User: A phenylalanine stands out among the small residues at this site on the Ideonella molybdenum ABC transporter ATP-binding protein. Here are the sequences.

Target: MMPTMQHSEITLAAIHDDGSGNVHALLRALVAEWRAQGHDVQGLVTRPGPPGAACSADMVLIDVATGEDYLISQNLGKEAQGCRADPAGFARASQVLRRAADTPAALAVSNRFGKLESLGEGFADELMALLSAGVPVLTVVSAQHREAWDAFTGGAPVLAADAHVVQAWWLSLQHAS

Starting minibinder: MKTEEEILDETLEEVVKDFKEIFKEFARLLEEGKEKFDDPEEREEYNRKKEFLKEKYVTLQELIKLKRLRARLKRQ

The two are predicted to dock like this:
């Protein structure tokens, strides 16, 4: 029998990325809505890009508060397929998440818990800093990284990519405080 | 001389550091063991790291809870 967790002081969730491509647009729209309502939502979302373009949709992150762009991938030319993560780009973008922990936000968002985070790299340190500061976190995870997500977060919920579902989660935070 | 708040923060930092180290070891086993989960020694080490992560995560939750309680009491 596994122990039951109750009254967790750590609030994390991820939106399930099923590969359809709409999850990042959903996250951007929700964050914009919550900020327009006056909530202090900080963090990084992907920049919109044309479908099928290499290195366009997932390679640039936007600071939701300032609109500043952060390139987190590098194009290795046409002979190389796709993009590679750029560690310097991640380091520059990480300051956005660090600030959300240091001047604690009402919610921090990150673009995804992906390959680098599943290895304890990428934004993993910043996610831990946000947890330690008690800042709620919302991100994105695909099935490929689900086991690492469960281990990293103690089994935090993975939400359907549906505005009503994610909104319900957000509202639950506001009633639990 | 250290305050209780400083001791709590240092303990939290230590737990976070331990968690990160254990998670990286677990992640390496996960990455390597996708093809080797039939190896009993690696499966046991994987399960042991998972259990350590759960224990550290519970400790992390309790320290964050204590830190929040102390902050609320200081506001009174």

How do they meet?

Reply: The binder's first helix lies against the target's Phe152, Met128 and Gly120, and its second reaches Glu9 and Ile10. All structures and binding outcomes here are computed, not measured. Each mutant is compared with the working design, the best binder so far, and its mutations carry forward only where I say so.

User: Binder Phe19 rests on the target's Met128 and Phe152, and binder Phe26 on its Ala151. Rate F19L+F26V: helps, hurts, or neutral?

Reply: It is predicted to hurt. Leu19 loses the target's Phe152 and Val26 only grazes Ala151. The smaller side chains probably leave this nonpolar surface underfilled.

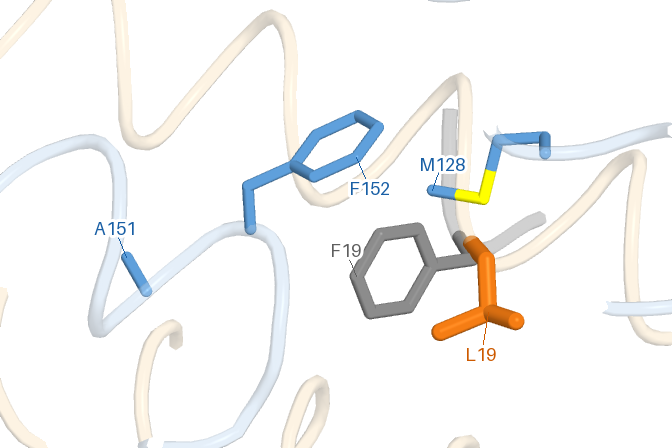
F19L by the target's Met128, Ala151 and Phe152, with the old side chain gray, the new orange and target residues blue. Dashes in these pictures mark polar contacts in a single prediction; the description keeps to bonds found in a majority of the models.

User: Binder Glu31 just brushes target Lys115. True or false: F19Y+E31V would cost binding.

Reply: True, with a large predicted loss. Tyr19 keeps phenylalanine's contacts and hydrogen-bonds to the target backbone at Ala151 and Phe152, while Val31 skims Leu119. These contacts don't explain the drop.

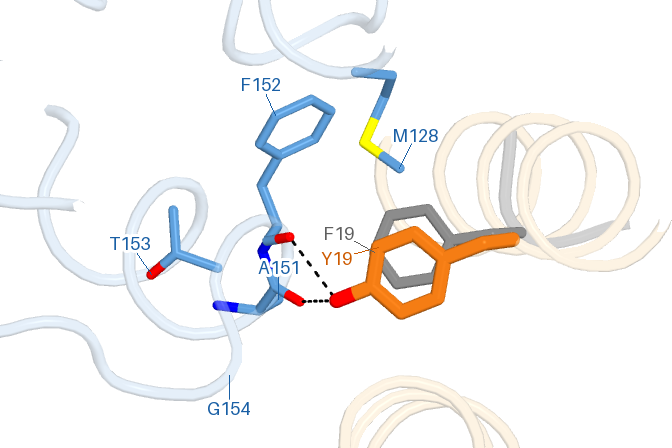
F19Y near target Met128, Ala151 and Phe152.

User: Binder Phe23 nestles among target Ser118, Gly120, Ala148, Ala151 and Phe152, and binder Lys24 meets Gly120. Suppose F23R+K24H were introduced. What would happen?

Reply: Binding would probably weaken sharply. No reliable complex emerges, perhaps because arginine puts a charge in a largely nonpolar hollow.

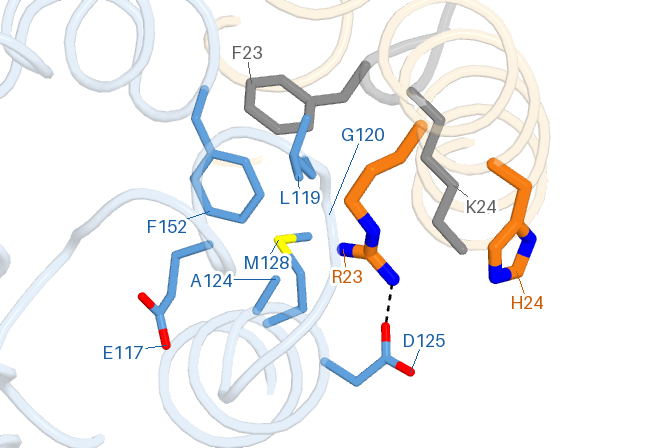
F23R+K24H near target Leu119, Gly120 and Phe152.

User: Binder Lys20 touches target Met128 and forms a salt bridge with Asp125; binder Leu30 touches Glu147 and Ala148. Verdict on K20R+L30R?

Reply: Neutral, by prediction. Arg20 loses Met128 but keeps the salt bridge, and Arg30 trades its packing for a hydrogen bond to the target's Ser118 backbone. The changes may offset each other.

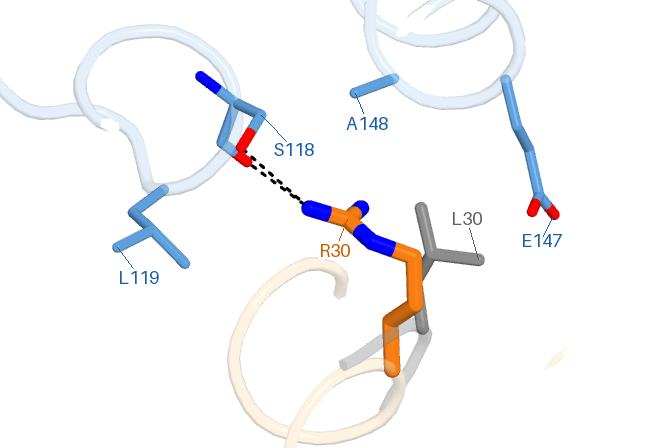
L30R near target Ser118, Glu147 and Ala148.

User: Returning to the binder's rings on Phe152 and Ala151, classify binding with F19Y+F26T as increased, decreased, or unchanged.

Reply: Greatly decreased in the model. Tyr19 bonds to the target backbone at Phe152 and Thr153, but Thr26 hardly reaches Ala151 and binder Tyr57 loses its bond to Thr153. Both Tyr19 mutants fare badly, suggesting a ring too long for this spot, though neither isolates it.

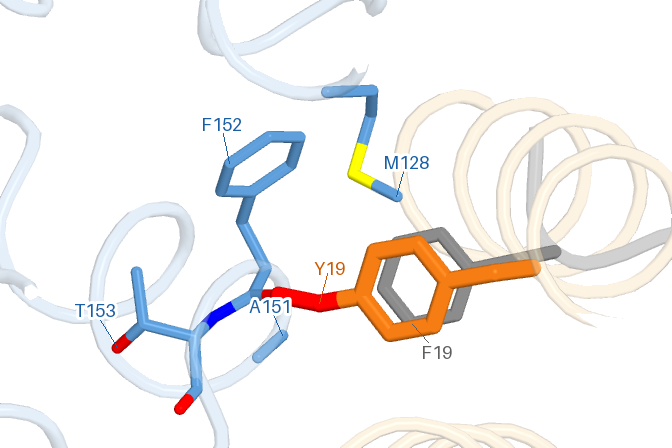
F19Y near target Met128, Phe152 and Thr153.

User: Rate F23Y+K24M, at the binder pair over target Gly120: helps, hurts, or neutral?

Reply: Computed to be neutral. Tyr23 keeps most of the ring's packing and hydrogen-bonds to the target's Ser118 backbone, while Met24 still covers Gly120. The hollow seems to accept either ring.

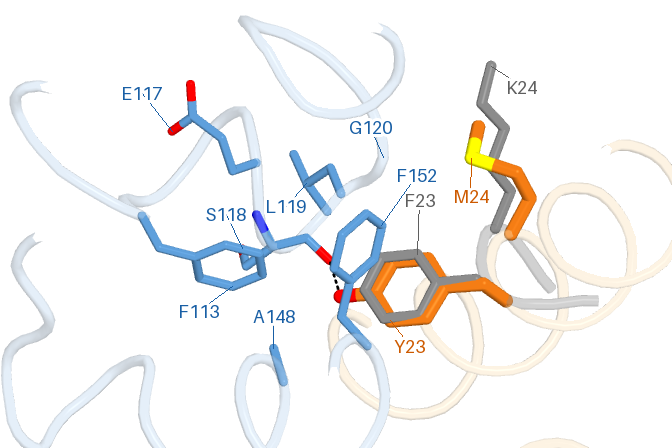
F23Y+K24M near target Ser118, Gly120 and Phe152.

User: True or false: F23R+E31D, changing that ring and the glutamate near target Lys115, would cost binding.

Reply: True, predicted binding falls steeply, with no dependable placement for the binder. Arg23 is the shared suspect, now with Lys24 intact.

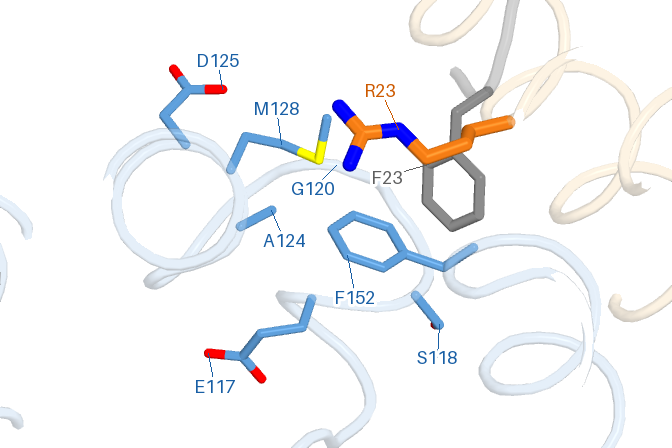
F23R near target Ser118, Gly120 and Phe152.

User: Suppose F19E+K24I replaced the binder's contacts with Met128, Phe152 and Gly120. What then?

Reply: Binding would likely be much weaker, and the model cannot settle on a complex. Burying a carboxylate against the target's methionine and phenylalanine is probably costly.

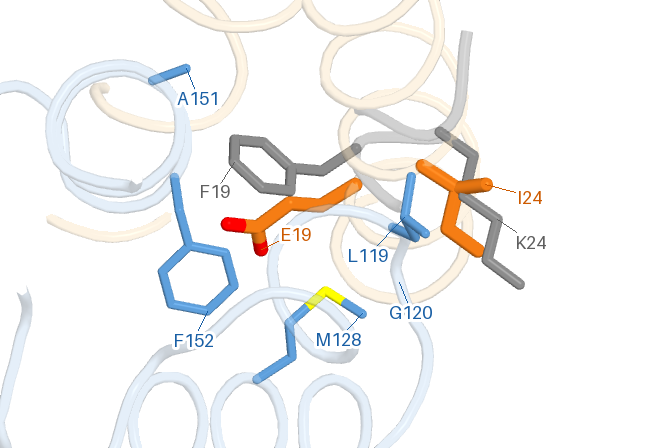
F19E+K24I near target Gly120, Met128 and Phe152.

User: Binder Val16 leans on target Met128, and binder Lys65 on Glu9. Verdict on V16P+K65A?

Reply: Strongly detrimental in the prediction, with no trustworthy binding arrangement. Proline may disrupt the first helix, and alanine removes a positive charge beside Glu9; either could matter.

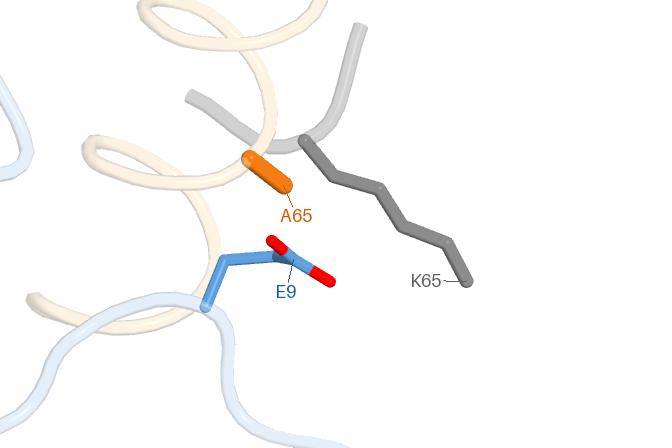
K65A near target Glu9, overlaid on the working design's pose.

User: Classify F23I+K24V, again at the binder pair over Gly120: increased, decreased, or unchanged?

Reply: Modelled binding is greatly decreased, and the binder's position is uncertain. Both replacements are β-branched, which suits helices less well, and isoleucine probably cannot mimic a flat ring.

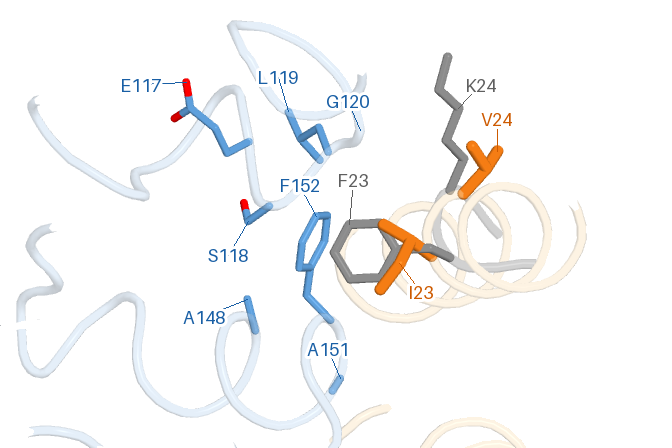
F23I+K24V near target Ser118, Gly120 and Phe152.

User: Binder Leu12 grazes target Ser132, and binder Phe26 covers Ala151. Rate L12I+F26W: helps, hurts, or neutral?

Reply: It is predicted to help, and becomes the working design. Trp26 spans the target's Glu147, Ala148 and Ala151, while Ile12 remains marginal. The broader ring is a plausible cause, though the mutations come together.

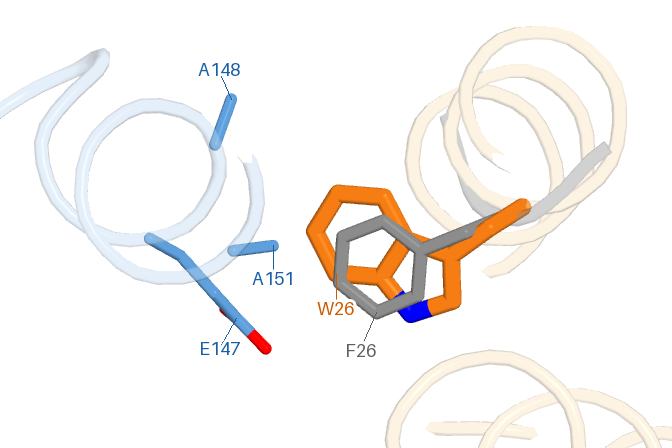
F26W near target Glu147, Ala148 and Ala151.

User: True or false: F19M+F23M, replacing both binder rings on target Phe152, would cost binding.

Reply: True, the expected loss is large and no convincing complex forms. Methionine is nonpolar but flexible, so ring shape probably matters beyond greasiness.

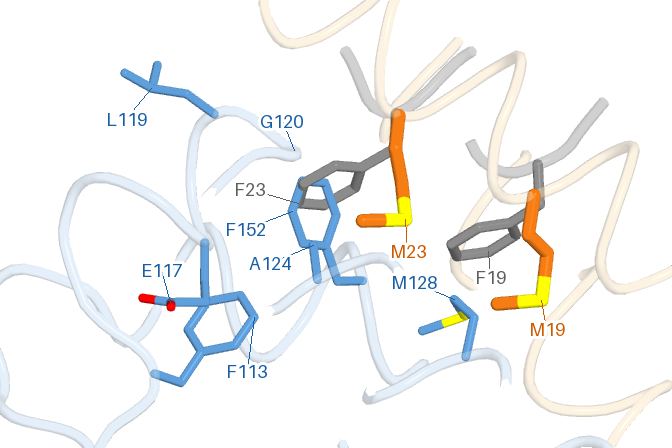
F19M+F23M near target Gly120, Met128 and Phe152.

User: Binder Tyr46 hydrogen-bonds to target Glu147. Suppose Y46F joined F23R in the hollow. What would happen?

Reply: Binding would probably drop heavily, again without a reliable pose. Phenylalanine cannot make that hydrogen bond, but every Arg23 mutant fares this way, so the hydroxyl's value stays unclear.

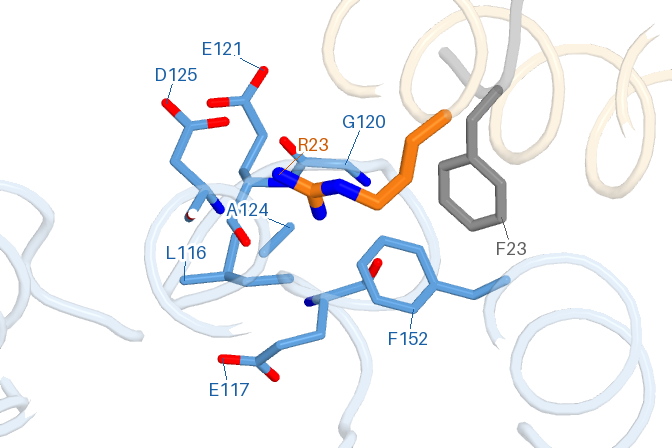
F23R near target Gly120 and Phe152, overlaid on the working design's pose.

User: Binder Ile12 skims target Ser132, and binder Lys24 lies on Gly120. Verdict on I12H+K24A?

Reply: Detrimental, according to the model. His12 gains a hydrogen bond to Ser132, but Ala24 leaves Gly120 and binder Lys20 slips off Met128. The lost packing may outweigh the bond.

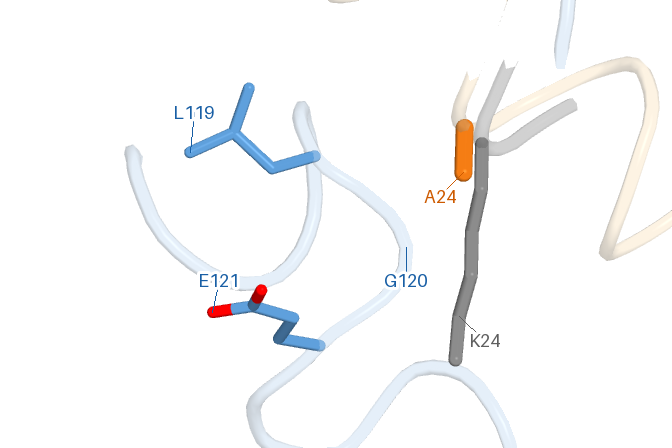
K24A near target Leu119, Gly120 and Glu121.

User: Binder Phe19 still sits on Met128 and Phe152, while binder Lys67 has no stable partner. Classify F19H+K67R: increased, decreased, or unchanged?

Reply: Predicted binding is increased, and both mutations join the working design. His19 keeps the packing and bonds to the target's Phe152 backbone, while Arg67 bonds to its Ser132 backbone. Histidine may offer a bond without tyrosine's length, but either mutation could drive the gain.

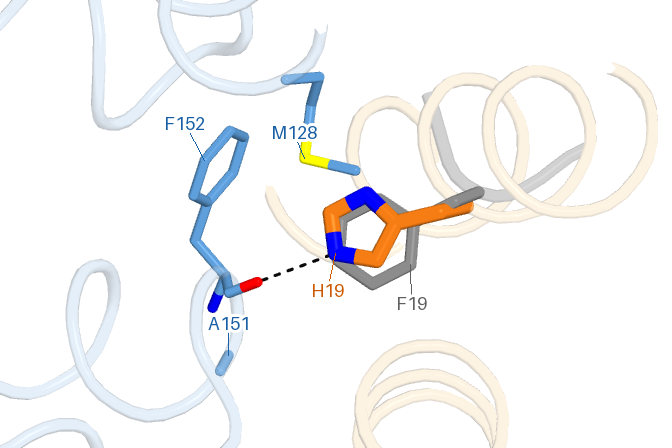
F19H near target Met128, Ala151 and Phe152.

User: Binder Ile12 lightly touches target Ser132, and binder Leu60 now just brushes Met128 and Ser132. Rate I12A+L60Y: helps, hurts, or neutral?

Reply: It is expected to hurt badly, leaving no credible complex. Such faint contacts explain little; tyrosine might crowd the interface, or alanine loosen the binder's own packing.

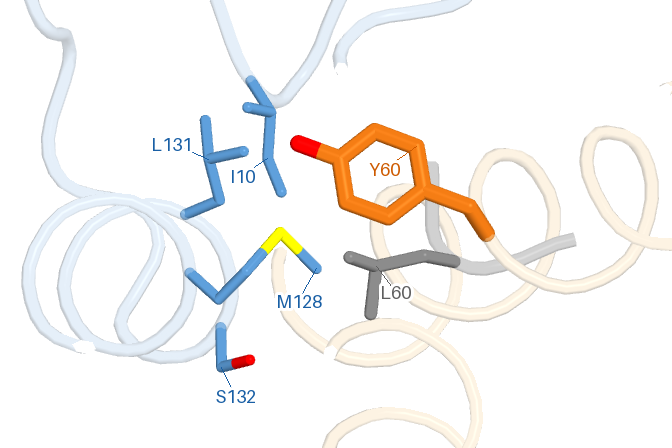
L60Y near target Ile10, Met128 and Ser132, overlaid on the working design's pose.

User: Binder Lys20 pairs with target Asp125, and binder Tyr57 rests on Thr153. True or false: K20I+Y57K would cost binding.

Reply: True, and the computed loss is large. Ile20 reaches the target's Ala124, Met128 and Phe152 but gives up the salt bridge, and Lys57 only grazes Gly154. Since Arg20 is tolerated, the charge may matter, though Lys57 could share the blame.

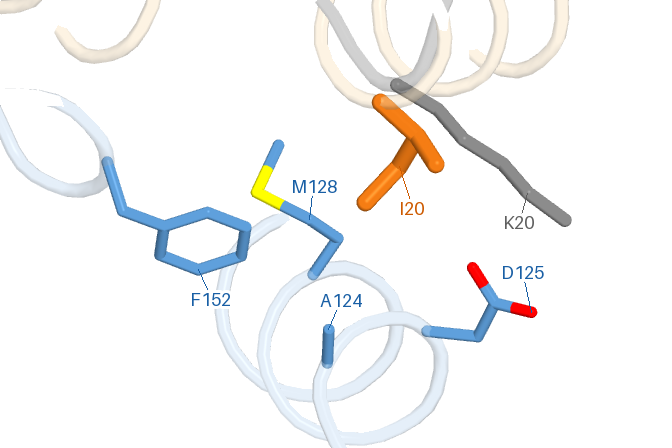
K20I near target Ala124, Asp125, Met128 and Phe152.

User: Binder Tyr57 lies on target Thr153, and binder Ile64 on Ile10 and Ser132. Suppose Y57V+I64V were introduced. What would happen?

Reply: Binding would likely improve, so both are kept. The valines preserve those contacts, and binder Lys54 gains the target's Gly154, although some first-helix packing goes. Smaller side chains may let the second helix settle closer.

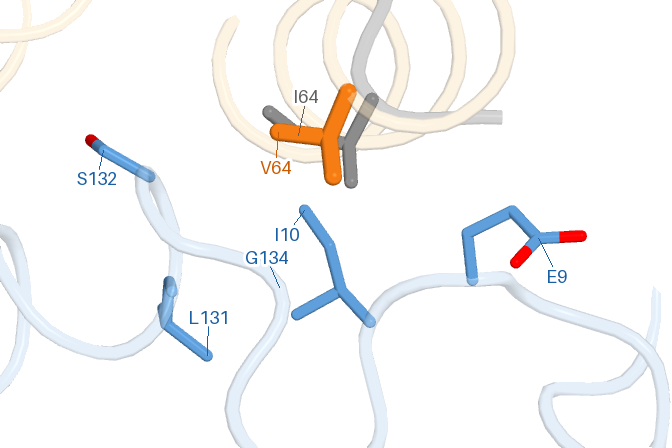
I64V near target Ile10 and Ser132.

User: Which design is best overall?

Reply: The one carrying L12I+F19H+F26W+Y57V+I64V+K67R. It is predicted to bind far better than the start, with a confidently modelled interface.

Final binder: MKTEEEILDETIEEVVKDHKEIFKEWARLLEEGKEKFDDPEEREEYNRKKEFLKEKVVTLQELVKLRRLRARLKRQ

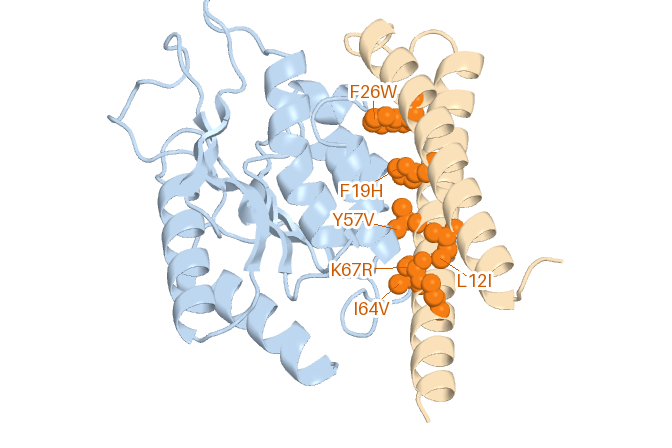
The final complex, with the target pale blue, the binder pale orange and side chains changed from the start as orange spheres.

User: What does this target want from a binder?

Reply: The predictions favor rings along the first helix: phenylalanine or tyrosine at 23 between the target's Gly120 and Phe152, histidine or phenylalanine at 19 against Met128 and Phe152, and tryptophan at 26 over Ala151. They also favor lysine or arginine at 20 facing Asp125, and a long side chain at 24.

On the second helix, they favor compact nonpolar residues at 57 and 64, against the target's Thr153 and Ile10, and arginine at 67 reaching its Ser132 backbone.

They disfavor nonaromatic residues at 19 and 23, tyrosine at 19 or 60, small residues at 26 and proline at 16, though each is seen only alongside another mutation. An extra hydrogen bond is no guarantee of better predicted binding.